# A nanobody against Curlin

The target is Curlin from Hyphomicrobiales, possibly a single domain of it.

Target sequence: MTSRITNTMMAALAAALIASTALPDPASAGGSVSFSHTPSSDRSVRALRAGLQFYSLYKGLKNGANIRQRGWNNAAGIAQYGSGNQGIIRQKGSGHSATLRQTGKENAYGIFQFGKNTSANVSQYGNGQAGTTFQFGW

Starting nanobody, numbered sequentially along the chain: EVQLVESGGGQVETGGSLRLSCQASGSTEFIMLEAWFRQRPGKEREFVATIILVFGPTTYGSSVKGRFTISRDNAKSTVYLQMNSLKPEDTAVYYCYAVHDDDDSWGQGTQVTVSS

Predicted starting complex, target first:
């Protein structure tokens, strides 16, 4: 299953998740904010790719896949098919799940998860695509 | 590491305005996202607004959209929440939040009280 989230769809999803007080068990129900940006213009894609490359270079200079987990009961996986793909998953807290699949050339994606019990499944198919997902759960 | 200090809270009458500030210090060049959350009396902490520094978009919770505006002064590493048309149900402790590198930080909170 391929999932792409635009900035406008991210905003709608975040608003729905913020209204988590509508869950059947509000005393034990958490909430989350999920914000994804997958730019559609060439200029915005280049900017996001450059930003991800800069932060990757600054943080440790790993080509390909980079996963860092802090906390407990976190799960992450990156699968890359092709060349020049940059995948970043950062998780801090507990109970996070993230998968990133990249097929093609020169794609870049960053998934950043904080707090508790967030979930992201991202797939990129093509060349030169860029995106990012930020999640905070409580 | 990043430290966040909120200011600008206080008491205001219904219909009034307040501007909250959150000054970030420390390793502020790594900040990727800043947000405001609030905790109303007897309720769980809820999302108010966020701004993503690298990409620019802002997002608001449904109860504050159109009345609150988040903005940032990048030179001062300060994020603002302009709160207009305040209602008694906006009474809460407002918290500043930042995502930086692979970590996050919370401010200590500032009280906003909206009287009838």

All structures and effects of edits here are inferred from computed predictions rather than measured.

## Variant 1: Tyr97Ser, Asp101Glu, Asp103Gly

Against the starting design, Tyr97Ser, Asp101Glu and Asp103Gly are predicted to leave a poorer binder. In the original CDR3, Tyr97 rests on target Phe136, Asp101 forms a salt bridge with target Lys59, and Asp103 pairs with target Arg70 and Lys92. The variant cannot be placed reliably. Losing a ring and a charge may both hurt, but the edits cannot be separated. The start remains the working design.

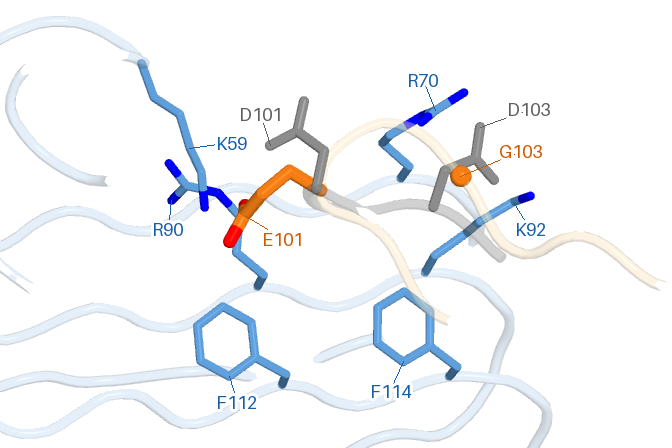
Asp101Glu and Asp103Gly laid onto the earlier pose near target Lys59, Arg70 and Lys92, with old side chains gray, new ones orange and target residues blue. Dashes in these pictures mark polar contacts in a single prediction; the text counts only contacts that most of the models share.

## Variant 2: Val54Ile, Asp101Gly

Val54Ile with Asp101Gly is a predicted improvement on the working design. In CDR2, Val54 has no stable contact, whereas the longer isoleucine reaches target Gly51, where the lack of a side chain exposes the helix surface. Gly101 gives up the salt bridge to target Lys59 and only grazes target Tyr55, Phe112 and Phe114. Binder Asp102 also loses its bridge to target Arg70. Added packing, or removing a charge beside aromatic rings, may outweigh these losses. Both edits enter the working design.

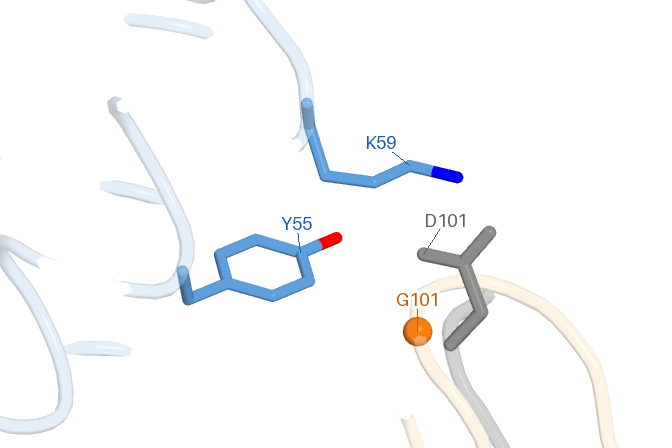
Asp101Gly with target Tyr55 and Lys59.

## Variant 3: Phe30Ser, Met32Phe

Under Phe30Ser and Met32Phe, both in CDR1, interaction with the target is predicted to be disfavoured. Phe30 lies against target Tyr58, and Met32 fits among target Tyr55, Phe112 and Phe134. In the variant's shifted pose, Ser30 meets target Asn7, while Phe32 keeps only Phe134 and adds Ala14. CDR1 thus trades much of an aromatic surface for the target's N-terminal segment. Neither edit is kept.

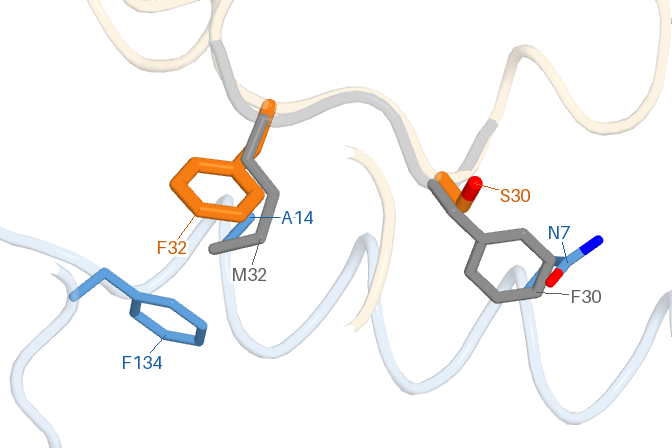
Phe30Ser and Met32Phe with target Asn7, Ala14 and Phe134, the old binder laid onto the new pose.

## Variant 4: Phe30Ser, Met32Phe, Pro57Ile

With Phe30Ser, Met32Phe and Pro57Ile, the modelled interaction loses strength against the working design. Phe32 keeps the methionine's partners, and Ile57 in CDR2 meets target His37 as proline does. However, the small, polar Ser30 hardly reaches target Tyr58, and binder Val99 leaves target Phe134. Thinner hydrophobic packing is a plausible cause, and the edits are dropped.

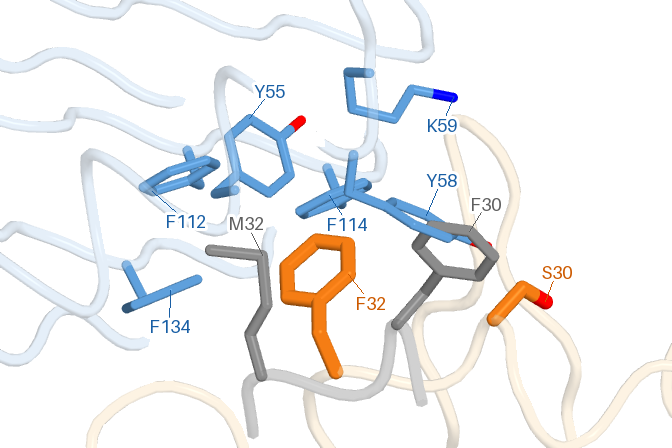
Phe30Ser and Met32Phe with target Tyr55, Tyr58, Phe112 and Phe134.

## Variant 5: Met32Phe, Pro57Ile

The predicted grip of the Met32Phe, Pro57Ile variant loosens. As the pose moves, Phe32 retains only target Phe134 and Ile57 loses target His37. Binder Phe30, though unedited, comes off target Tyr58, while binder Leu33 and Val99 come off Phe134. This pair is therefore unfavourable even without Ser30, and the working design stands.

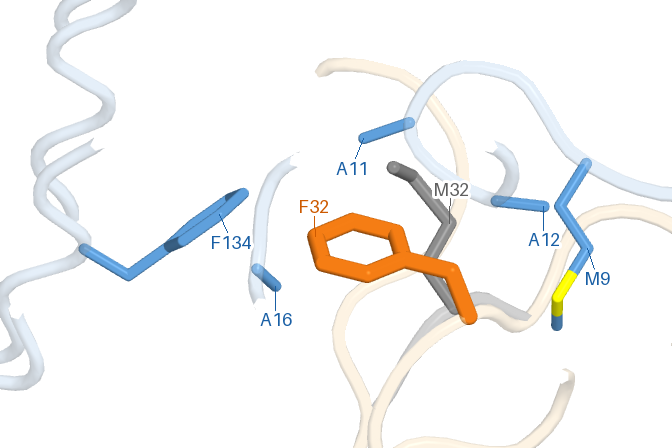
Met32Phe with target Met9, Ala12 and Phe134, the old binder laid onto the new pose.

## Variant 6: Glu29Asp

The predicted call on Glu29Asp is that it enhances binding. The edit shortens a CDR1 side chain and preserves its charge, and neither form holds a steady contact. Next door, binder Phe30 gains target Phe54, while framework Phe37 loses target Phe136. An indirect effect on the loop is possible, but the contacts do not settle the cause. Asp29 joins the working design.

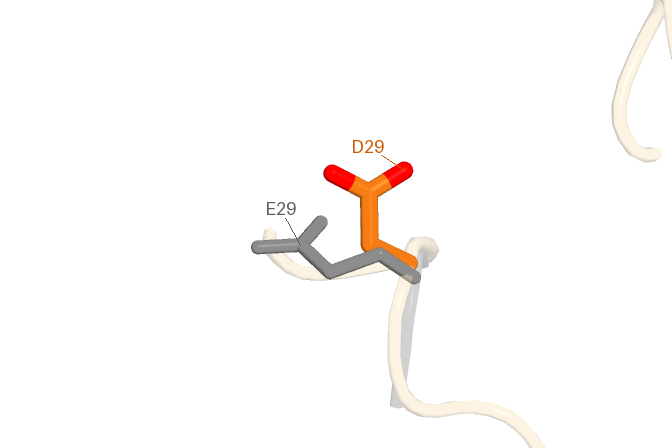
Glu29Asp, the old binder laid onto the new pose, with no target residue close enough to draw.

## Variant 7: Ile52Val

Against the working design, Ile52Val is predicted to leave a poorer binder. Ile52 in CDR2 touches target Phe134, whereas the shorter valine, in a displaced pose, meets target Ala14 and Phe35. Binder Phe37 regains target Phe136, but binder Phe30, Met32 and Pro57 lose target Phe54, Phe112 and His37, respectively. The cost may lie in this wider rearrangement. Ile52 stays.

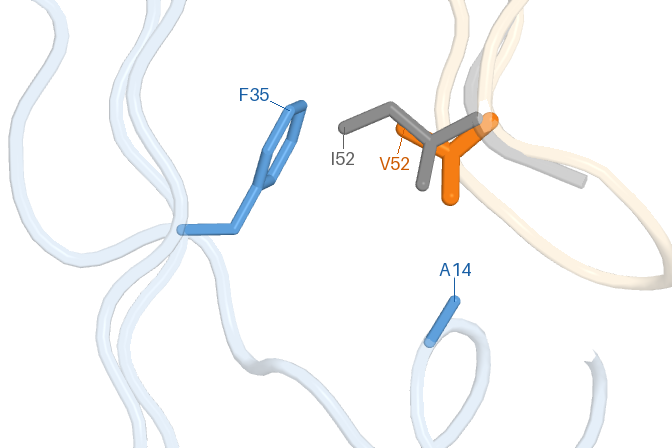
Ile52Val with target Ala14 and Phe35, the old binder laid onto the new pose.

## Variant 8: Pro57Ile

Pro57Ile alone is a predicted regression from the working design. Proline sits against target His37, but isoleucine finds no lasting partner and the nanobody docks differently. Proline's ring restricts the backbone, so it may help shape CDR2 in a way that another hydrophobic residue does not. The edit is discarded.

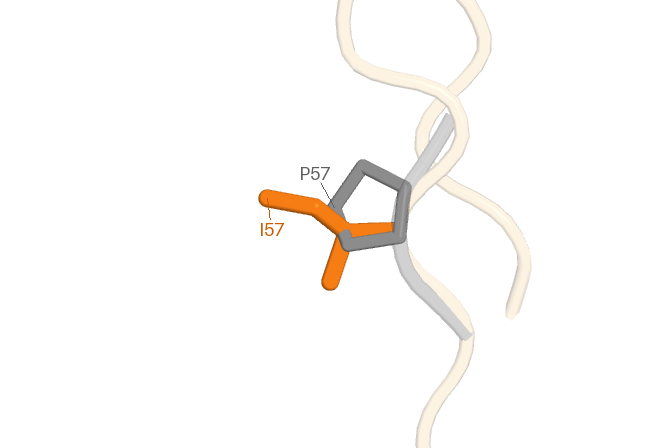
Pro57Ile, the old binder laid onto the new pose, with no target residue within drawing range.

## Variant 9: Phe30Ser, Met32Phe, Pro57Ile

With Phe30Ser, Met32Phe and Pro57Ile, now alongside Asp29, interaction is predicted to be strongly disfavoured. Phe32 and Ile57 keep their predecessors' partners, but Ser30 abandons both target Phe54 and Tyr58. The pose slips, and although binder Phe55 gains target Gly51, target Arg70 loses its backbone hydrogen bond with binder Asp102 and its salt bridge with binder Asp103. Aromatic and charged contacts suffer together, and nothing is retained.

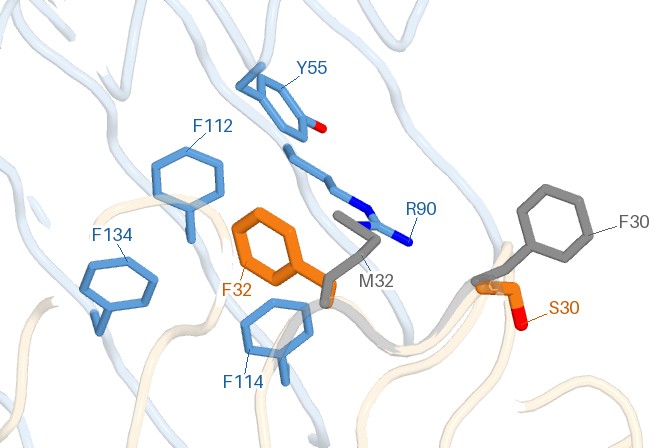
Phe30Ser and Met32Phe with target Tyr55, Phe112 and Phe134, the old binder laid onto the new pose.

## Variant 10: Asp102Glu

The modelled interaction of the Asp102Glu variant loses much strength against the working design. Asp102 in CDR3 pairs with target Lys59, Arg68 and Arg90 and makes a backbone hydrogen bond to target Arg70. Glutamate keeps only Arg68 and Arg90. The pose shifts too, pulling binder Phe30, Met32 and Pro57 off target Phe54, Tyr55 and His37, respectively. Since the charge is unchanged, the extra methylene probably misplaces the carboxylate within this basic cluster. Asp102 stays.

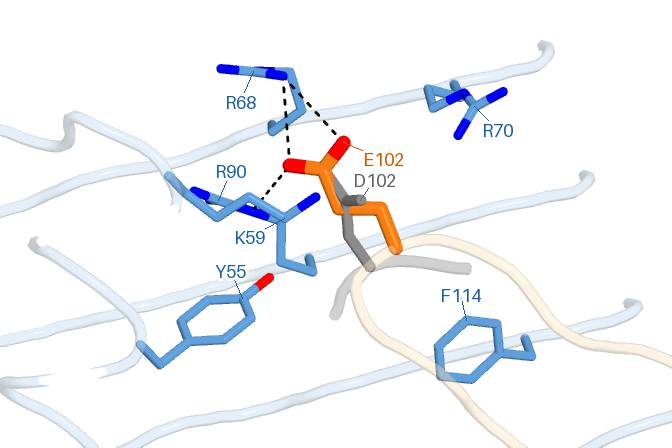
Asp102Glu with target Lys59, Arg68, Arg70 and Arg90.

## Variant 11: Met32Phe, Ile52Val, Pro57Ile

With Met32Phe, Ile52Val and Pro57Ile, the predicted grip loosens. All three positions keep their partners, so their own contacts do not explain the result. The adjusted pose adds contacts elsewhere, including a backbone hydrogen bond from binder Arg45 to target Trp138. It also separates binder Phe47, Val99 and Asp102 from target Phe35, Phe134 and Arg90, respectively, which may cost more. The working design is unchanged.

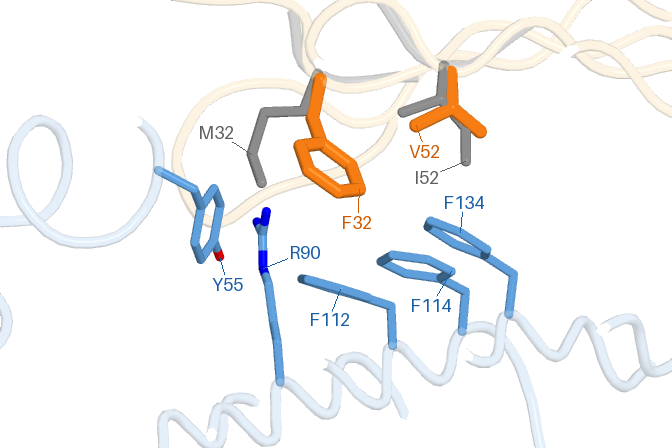
Met32Phe and Ile52Val with target Tyr55, Phe112 and Phe134, the old binder laid onto the new pose.

## Variant 12: Pro57Gly, Gly101Ser, Asp102Ser

The predicted call on Pro57Gly, Gly101Ser and Asp102Ser is that they greatly reduce binding. No dependable pose emerges. Glycine removes the ring that meets target His37, Ser101 adds a side chain beside target Tyr55 and Phe112, and neutral Ser102 cannot form salt bridges. The lost charge is a reasonable suspect, though it is not tested alone. All three are dropped.

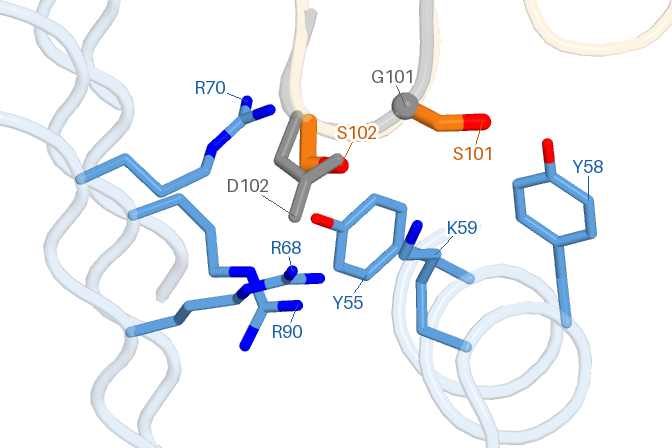
Gly101Ser and Asp102Ser laid onto the earlier pose near target Tyr55, Lys59, Arg68 and Arg90.

## Variant 13: Met32Phe, Pro57Ile

Against the working design carrying Asp29, Met32Phe and Pro57Ile are predicted to leave a much poorer binder. The pose moves, Phe32 loses target Phe112, and Ile57 exchanges target His37 for Ile18 and Phe35. Binder Asp29 gains a hydrogen bond to target Tyr58, apparently little compensation for binder Phe30 leaving both Phe54 and Tyr58. The pair is set aside.

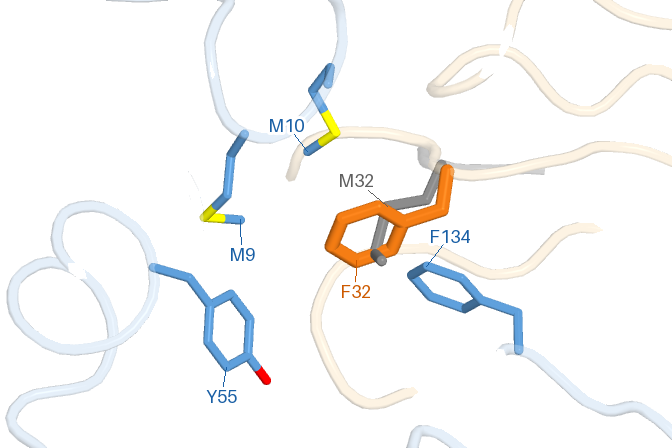
Met32Phe with target Met10, Tyr55 and Phe134, the old binder laid onto the new pose.

## Variant 14: Phe30Ser, Met32Phe

Phe30Ser with Met32Phe, in the Asp29 background, is a large predicted regression. Ser30 merely brushes target Asn7, and Phe32 swaps target Tyr55 and Phe112 for Met10, keeping Phe134. Framework Phe37 and Phe47 gain target Phe136 and Trp138 in the altered pose, but these gains seem unable to replace CDR1's hold on the target helix. Neither edit is carried forward.

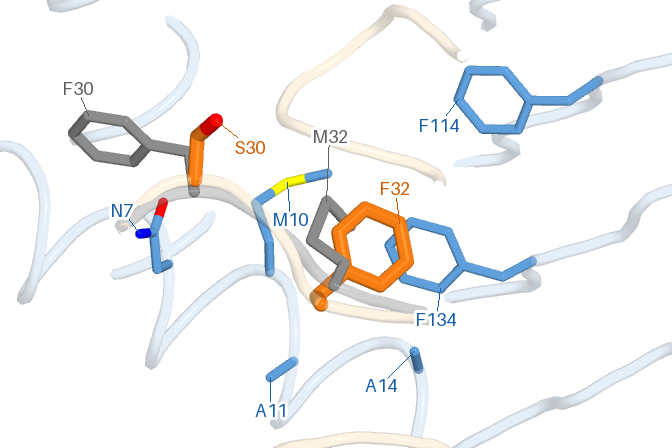
Phe30Ser and Met32Phe with target Asn7, Met10 and Phe134, the old binder laid onto the new pose.

## Variant 15: Phe30Ser, Pro57Ile

Under Phe30Ser and Pro57Ile, interaction is predicted to be disfavoured. The nanobody settles in another pose, with Ser30 on target Met10 instead of Phe54 and Tyr58, and Ile57 skimming target Pro24 instead of His37. Because Pro57Ile is unfavourable by itself, the serine's share is uncertain. The working design stands.

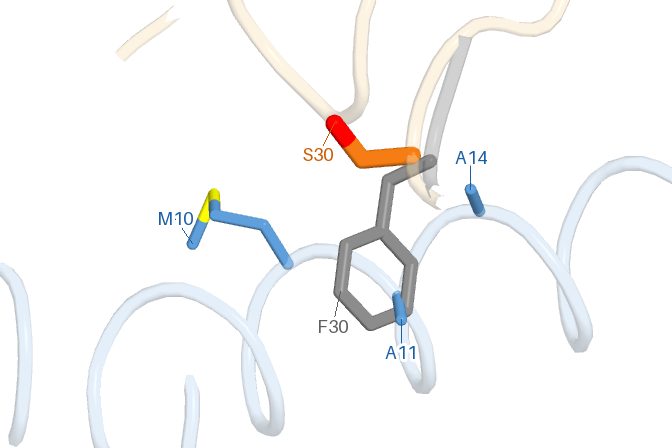
Phe30Ser with target Met10, Ala11 and Ala14, the old binder laid onto the new pose.

## Variant 16: Met32Phe

With Met32Phe alone, the modelled interaction loses a great deal of strength. Methionine touches target Tyr55, Phe112 and Phe134, but phenylalanine keeps only Phe134 as the pose shifts. The ring reaches all of these partners in some earlier variants, yet those also fare worse. A flexible chain probably adapts to this aromatic pocket with less disturbance than a rigid ring. Met32 stays.

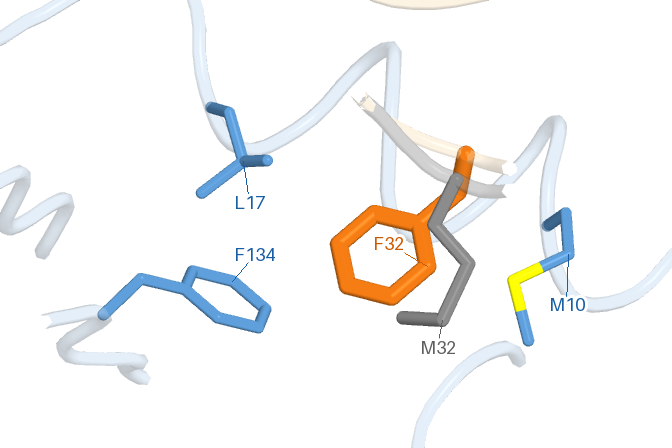
Met32Phe with target Met10, Leu17 and Phe134, the old binder laid onto the new pose.

## Variant 17: Ile52Ala, Thr59Asn, Tyr97Phe

With Ile52Ala, Thr59Asn and Tyr97Phe, the predicted grip tightens. In CDR2, Ala52 gives up target Phe134 and Asn59 loses a faint touch on target Ala22. Phe97 stays on target Phe136, a nonpolar contact that needs no hydroxyl. Binder Phe30 gains target Tyr55, and binder Phe55 gains target Gly51 and a backbone hydrogen bond to target Thr132. Alanine may free room for CDR2 to settle in a way that valine does not, but no single edit can be credited. All three are kept.

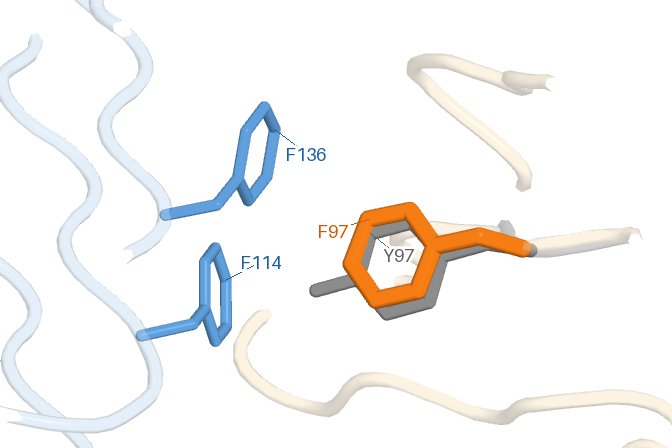
Tyr97Phe with target Phe114 and Phe136.

## The final design

Variant 17 is the best overall and is predicted to bind far better than the start. It carries Glu29Asp, Ile52Ala, Val54Ile, Thr59Asn, Tyr97Phe and Asp101Gly.

Final sequence: EVQLVESGGGQVETGGSLRLSCQASGSTDFIMLEAWFRQRPGKEREFVATIALIFGPTNYGSSVKGRFTISRDNAKSTVYLQMNSLKPEDTAVYYCFAVHGDDDSWGQGTQVTVSS

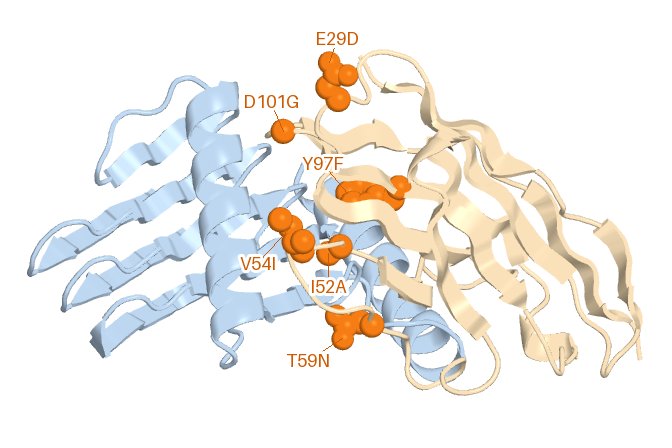
The final complex, with the target pale blue, the binder pale orange and side chains that differ from the start as orange spheres.

## What this target wants

The predictions favour broad hydrophobic coverage of the target's helix and strands. Binder Phe30 lays a ring against target Phe54, Tyr55 and Tyr58, and flexible Met32 fits between target Tyr55, Phe112 and Phe134. Binder Leu33, Phe55, Phe97 and Val99 together cover target Phe114, Phe134 and Phe136. Framework Phe37 and Phe47 cover target Val33 and Phe35, and binder Pro57 meets target His37.

They also favour acids at binder positions 102 to 104, facing target Lys59, Arg68, Arg70, Arg90 and Lys92, with the short aspartate preferred at 102. Aspartate beats glutamate at binder position 29, for unclear reasons. Ala52, Ile54, Asn59, Phe97 and Gly101 in the binder are supported only in combination.

The predictions argue against Met32Phe, Ile52Val, Pro57Ile and Asp102Glu, each unfavourable alone. Every variant that removes binder Phe30 or a charge at 102 or 103 also fares worse, though always with other edits present.